# Nanobody substitutions against an anti-sigma factor

The target was an anti-sigma factor from an Acidimicrobiia bacterium.

Target sequence: MPDAADSEHAVIRLDLPAHPRYVSAARVVAASLGAEAGLSVDELDDLRLGVGELVATLIDGAGPEARLGLAYTTNADAVTVTGAISGSSRHAEPDDLTRRILSAVTDTYELDGGSFSLTKTRGEF

Starting nanobody, numbered sequentially along the chain: QVQLVESGGGLVQPGRSLRLSCAASGYTFNILVMAWYRQAPGKQRELVASINIFGRIDYADSVKGRFTISRDNGKNTVYLQMNSLKPEDTAVYYCNVNGKRYWGQGTQVTVSS

Structure prediction before any mutation:
């Protein structure tokens, strides 16, 4: 088989219009995978909120033709969500409230230009 | 740390072709969008073409019909086939992943008589 480095393998990938009406779809998929990874109800709430905030920030100001790509990766105790905008050169920055929310509800997150990632890990037990 | 290595640039006469390639490594996330940008002296860096993992492609108007972007998902490599090159295509070409504000050295393309 090939000698090239493999990309991360996503369990689910979504291709969505970059529009607020589809933020809920991104959140629901994350919650479903989080439940399979054993996240608690509170951790699932955190995950939904974090995904919602990052997706909303990323699509803010995006033009009508912009697309949001999402990839969801899971392992035994964590969900990682990566998102990227295509079809737009504008990239919004999160405000102070959004940053505080993200820090409180994720284990890690990054928002850089036209993309984000976040990870939520199952707590102890 | 993400590493982006562009190659395939050179000096060519107008009307000729070049094929650029870029390999991405050192990432811990899914690469969803790969793109080519270019920057001519004294100008802002501009998007030339982008392609996502679903095969959706966007081109700058100035290159439509002449340039073709493609990617090899197995190798996280993006290509730019540049046909019918014009002097105004002269620039340093940079690849980009996921719209991040990280840039490699780029590869110089010079189109000159």

All structures and changes in binding described here were computed, not measured.

## 1. K100N

K100N, in the binder's CDR3, was predicted to be damaging. The lysine had formed a salt bridge with target E110, touched D112 and hydrogen-bonded to S115. The candidate could not be placed reliably, perhaps because this particular interface needed the reach or charge that asparagine lacks. The starting design remained the reference, the best design so far.

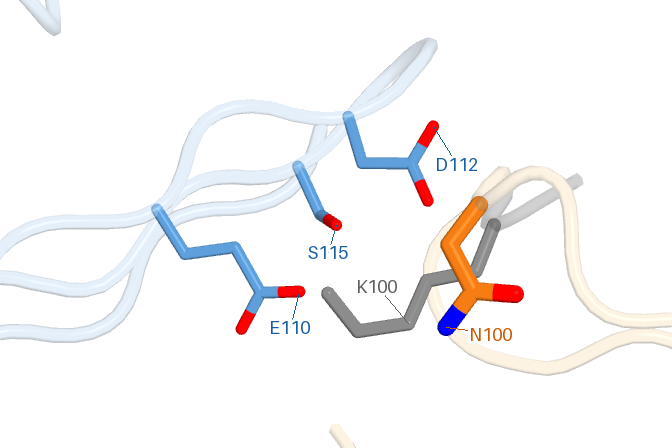
K100N beside target E110, D112 and S115, with the old side chain gray, the new one orange and target residues blue. Only one of the repeated predictions is pictured each time, with dashes for its possible hydrogen bonds; some don't hold up in repeat predictions, and the text doesn't count them.

## 2. N30K and G99D

Together, N30K and G99D were predicted to be severely damaging. Binder N30, in CDR1, had rested against target A71, while G99, in CDR3, shared a backbone hydrogen bond with target G114. Both gained size and charge, but without a dependable model of the complex, neither could be singled out.

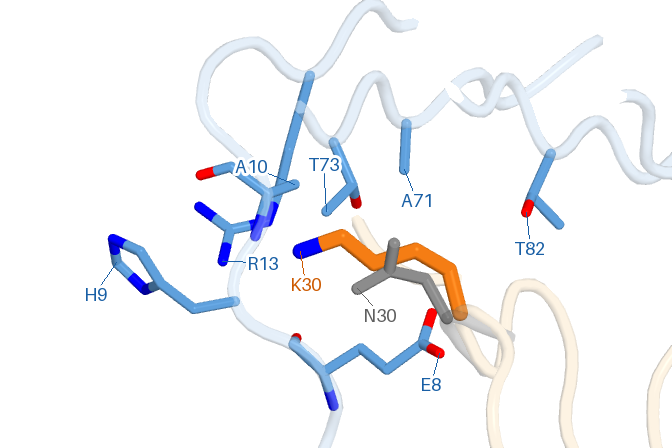
N30K overlaid on the earlier pose, near target R13, A71, T73 and T82.

## 3. F54L

The prediction for F54L, in CDR2, was severe damage. The binder's phenylalanine had lain across target R13, L14 and D15, and no convincing pose emerged without it. Leucine is also hydrophobic, so the broad, flat ring may have been what suited this strand.

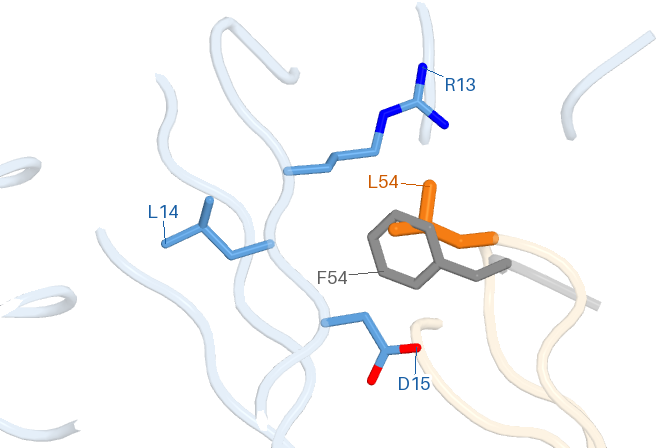
F54L beside target R13, L14 and D15.

## 4. R56E and K100E

R56E with K100E was also predicted to be severely damaging, leaving the pose uncertain. Binder R56, in CDR2, had made a salt bridge with target D15 despite lying against the like-charged R67, and binder K100 had paired with target E110. Reversing both charges plausibly turned attraction into repulsion.

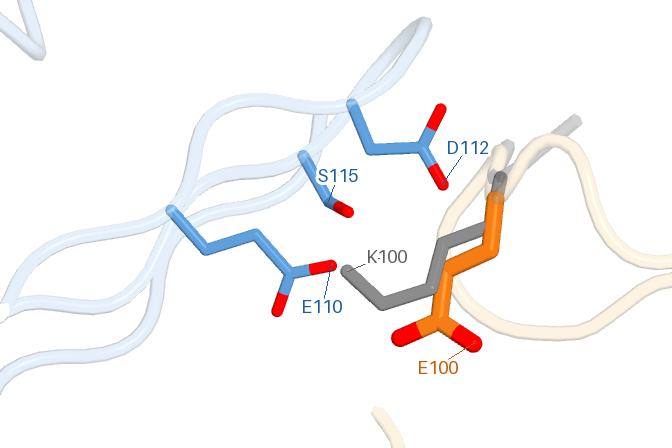
K100E overlaid on the earlier pose, near target E110, D112 and S115.

## 5. R101M

R101M, in CDR3, was predicted to be advantageous and became the reference. Methionine gave up arginine's salt bridge with target E93 but kept the backbone hydrogen bond to D112 and the contact with G113. The charge was evidently dispensable, although these contacts did not explain the gain.

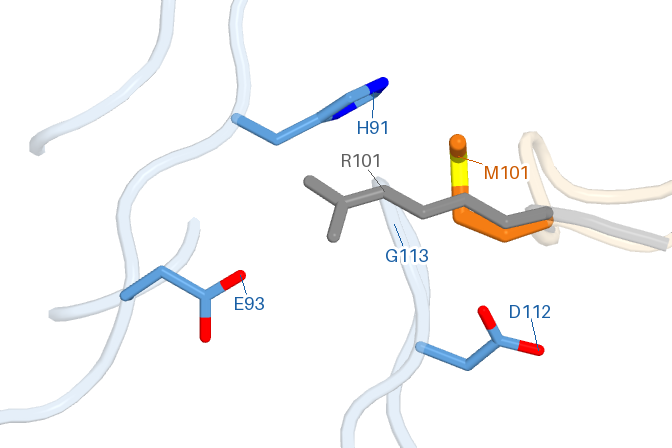
R101M among target H91, E93, D112 and G113.

## 6. N52I and R56W

Severe damage was predicted for N52I with R56W, both in CDR2. Binder N52 had only grazed target D15, whereas R56 formed a salt bridge with it. Two hydrophobic side chains may have suited this charged patch poorly, but no trustworthy pose was available to separate their effects.

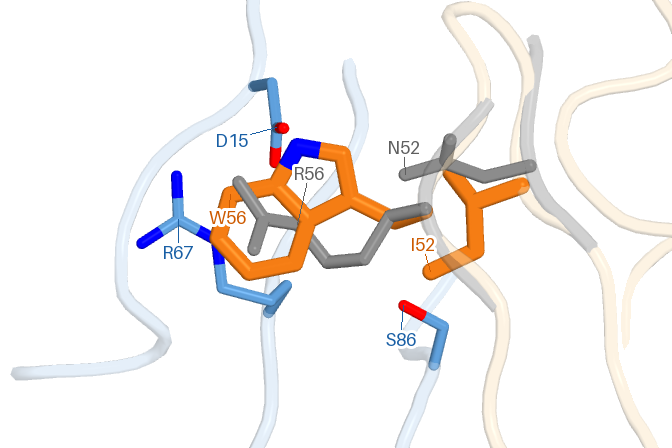
R56W and N52I overlaid on the earlier pose, near target D15, R67 and S86.

## 7. L32F and G99Y

Combining L32F and G99Y was predicted to be highly damaging. Binder L32, in CDR1, had nestled against target L70, T82, G83 and A84, and G99 had approached target G114 backbone to backbone. Either new ring might have crowded the interface, though the placement was too uncertain to tell.

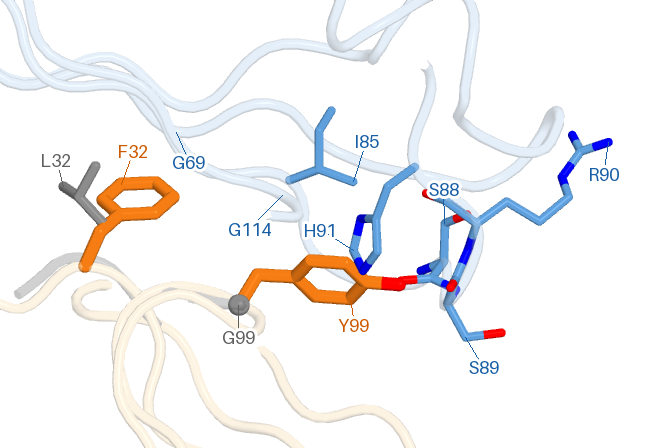
L32F and G99Y overlaid on the earlier pose, near target G69, I85, H91 and G114.

## 8. F54N

F54N was predicted to be severely damaging, with no reliable fit to the target. A small polar amide offers little to replace the ring's coverage of target R13 to D15. Together with F54L, this suggested a need for aromatic surface here.

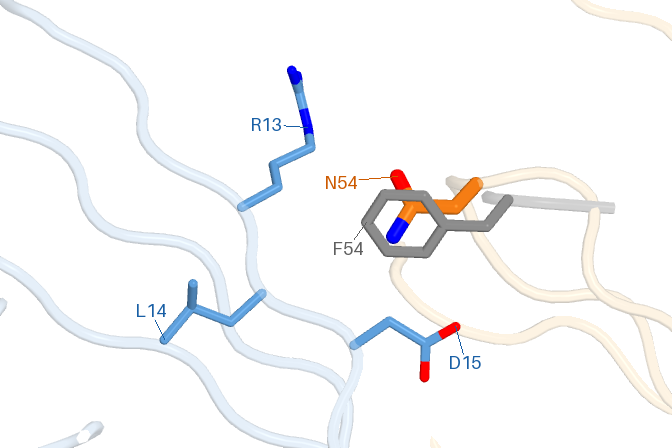
F54N beside target R13, L14 and D15.

## 9. L32H

For L32H, the predicted effect was strongly damaging, and the pose was unresolved. Small target residues such as G83 and A84 leave a shallow surface for a hydrophobic side chain to cover. Histidine, flat and polar, probably matched it less well than leucine.

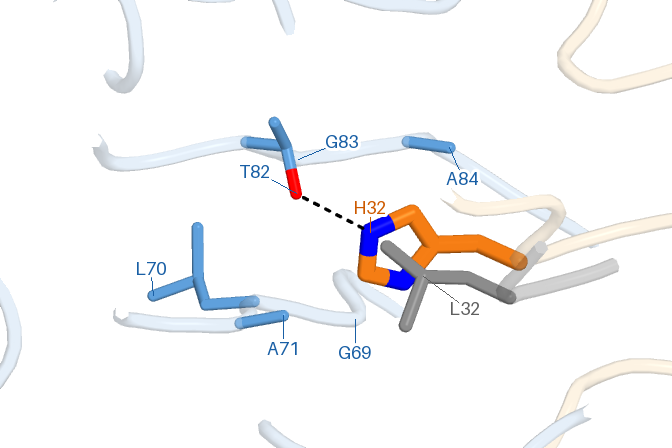
L32H near target L70, T82, G83 and A84.

## 10. L32I and N98S

The pair L32I and N98S was predicted to be severely damaging. Binder N98, in CDR3, had touched target A84 and hydrogen-bonded through its backbone to S115. Serine shortened that side chain, while isoleucine moved the branch point of L32, another neighbor of target A84. Either could have loosened the fit, which was no longer modelled with confidence.

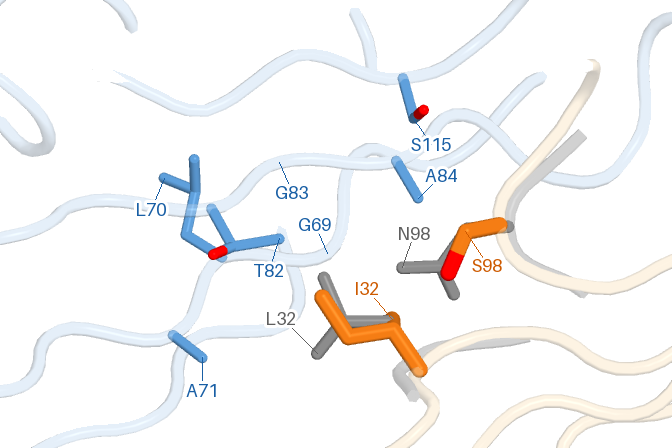
L32I and N98S overlaid on the earlier pose, near target G83, A84 and S115.

## 11. N30S and L32F

N30S with L32F was likewise predicted to be highly damaging and gave no dependable pose. Serine offered less to lay against target A71, and phenylalanine put more bulk over target G83 and A84. Having appeared in two damaging pairs, L32F was suspect, but it was never tested alone.

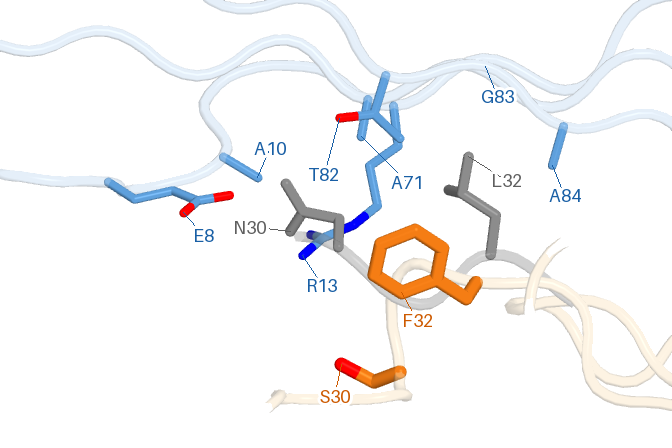
L32F and N30S overlaid on the earlier pose, near target A71, T82, G83 and A84.

## 12. L32V

Severe damage was the prediction for L32V, which could not be positioned reliably. Valine is hydrophobic but shorter than leucine, and may not have spanned target L70 and T82 to A84. Shape appeared to matter here as well as hydrophobicity.

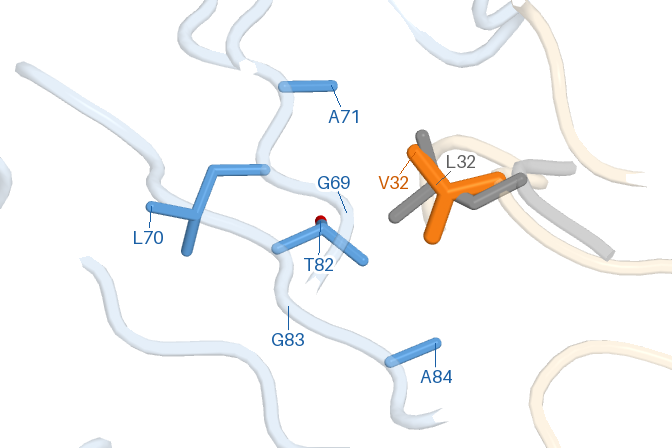
L32V near target L70, T82, G83 and A84.

## 13. N52S and K100E

N52S with K100E was predicted to be severely damaging, and the pose was again doubtful. Binder N52 had little contact with target D15 to lose. A glutamate beside target E110 and D112 seemed the likelier cause, although the pair did not isolate it.

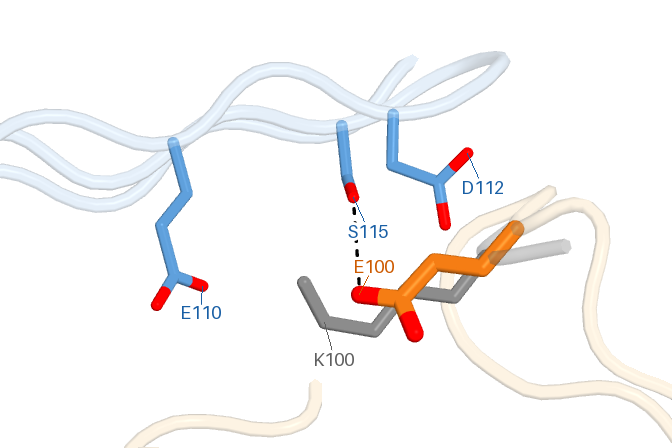
K100E beside target E110, D112 and S115.

## 14. R56L

On its own, R56L was predicted to be strongly damaging. Leucine could not reproduce arginine's salt bridge with target D15, and no credible complex emerged. The position seemed to need a long side chain with a polar tip.

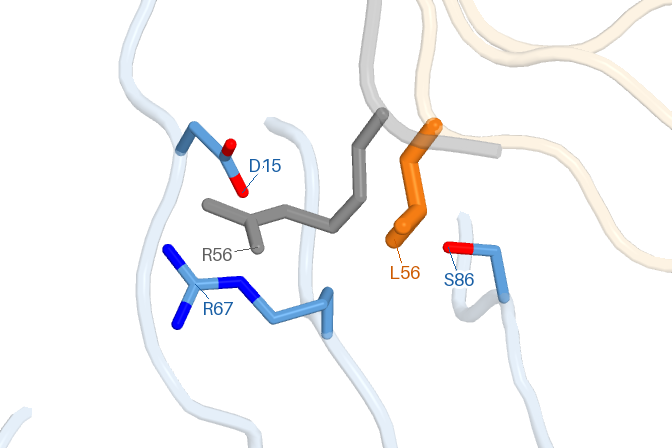
R56L near target D15, R67 and S86.

## 15. F29D and I53V

F29D with I53V was predicted to be advantageous, and both joined R101M in the reference. In CDR1, F29 had made no consistent target contact, and its replacement lay near the like-charged target E110. In CDR2, V53 touched target R13 just as isoleucine had, while binder K100 gained side contact with target S115. These small differences did not account for the gain or show which substitution supplied it.

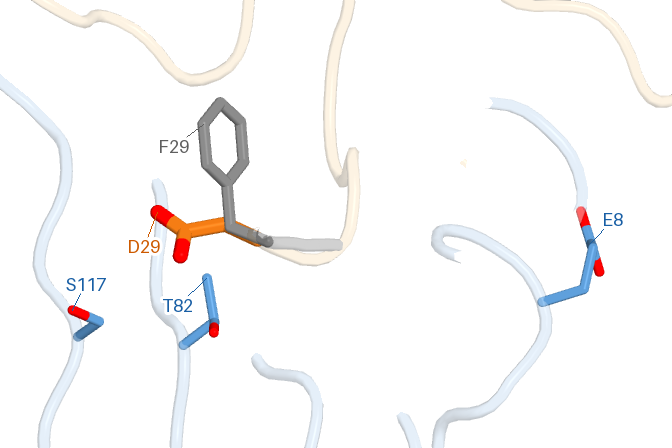
F29D with target E8, T82 and S117.

## 16. R56N and G99N

R56N with G99N was predicted to be damaging. Binder N99 lay against target G114 and hydrogen-bonded to the backbones of I85 and G114. The pose shifted, bringing binder D29 to target H9, V11 and R13.

However, binder N56 only brushed target D15 and R67, losing the salt bridge. Binder N30 also lost a hydrogen bond to target T73, and binder V33 and K100 lost contacts with target S86 and S115, respectively. The losses apparently outweighed the gains, and the reference was unchanged.

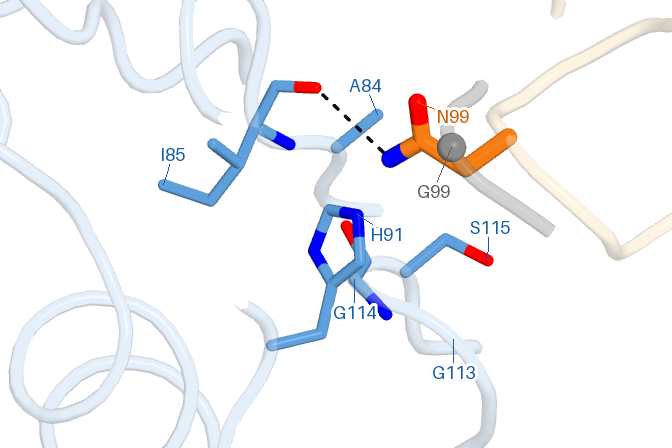
G99N among target A84, I85, G114 and S115.

## 17. G99N and K100N

G99N with K100N was predicted to be advantageous and became the reference. Binder N99 again bonded to the backbones of target I85 and G114, while N100 touched target D112 and G113 in place of D112 and S115. As the pose shifted, binder D29 hydrogen-bonded to target H9, touched V11 and bonded through its backbone to R13. The contacts of binder N30 and V33 with target T73 and S86 were lost, but so was the close approach of like charges between binder R56 and target R67.

The contrast with candidate 16 suggested that keeping R56 mattered. K100N had been damaging alone, but by now the lysine had no salt bridge with target E110 to lose, which may have made it easier to replace.

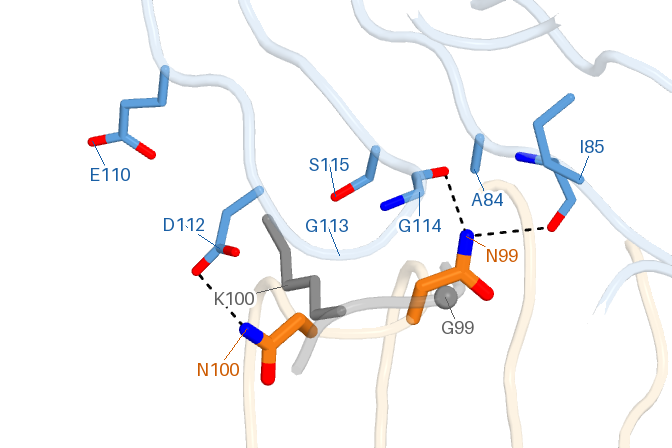
G99N and K100N near target I85, D112, G113 and G114.

## 18. N98P and M101V

The prediction for N98P with M101V was severe damage. Binder N98 had engaged target A84 and S115, and binder M101 now lay against target T82 and F116. The candidate adopted a different pose, with P98 against target E53, L97 and I101, and V101 making no lasting contact. Proline's missing backbone NH or valine's shorter reach could have disrupted the original fit.

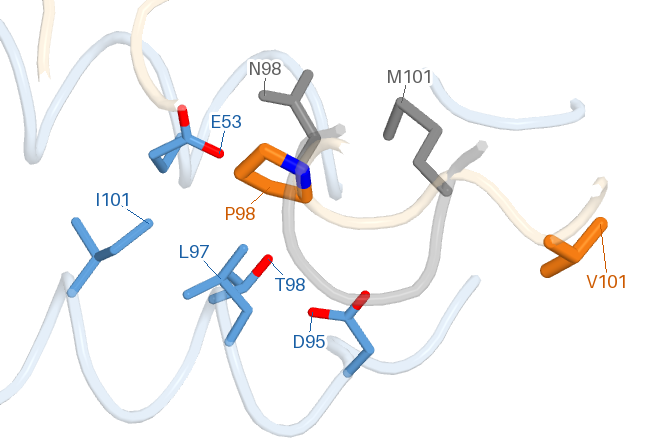
N98P and M101V, with the old binder overlaid on the new pose, near target E53, L97 and I101.

## The resulting design

Candidate 17 was the best overall, carrying F29D, I53V, G99N, K100N and R101M. It was predicted to be a large improvement on the start, and its interface was modelled with confidence.

Final sequence: QVQLVESGGGLVQPGRSLRLSCAASGYTDNILVMAWYRQAPGKQRELVASINVFGRIDYADSVKGRFTISRDNGKNTVYLQMNSLKPEDTAVYYCNVNNNMYWGQGTQVTVSS

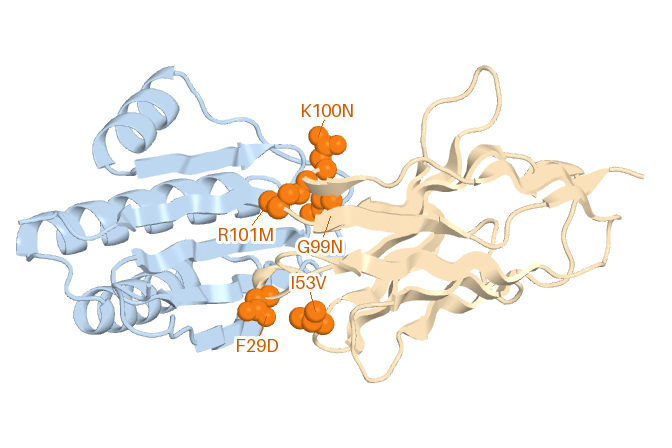
The final complex, with the target pale blue, the binder pale orange and side chains differing from the start as orange spheres.

## What this target wants

The predictions favored three binder anchors: leucine at 32 over the small residues around target G83 and A84, phenylalanine at 54 across target R13 to D15, and arginine at 56. That arginine ended up touching target R67 and S86 and hydrogen-bonding to the backbone of E65, so its reach and polar tip may have mattered more than any one salt bridge.

Around these anchors, the favored design used short polar side chains: binder D29 at target H9, N52 at target S86, and N98 to N100 along target A84, I85 and D112 to S115. Binder M101 added a flexible hydrophobic contact with target T82 and F116.

The predictions disfavored every replacement tried at binder positions 32, 54 and 56, even conservative ones. On the weaker evidence of paired substitutions, they also argued against glutamate at 100, aspartate or tyrosine at 99, and proline or serine at 98.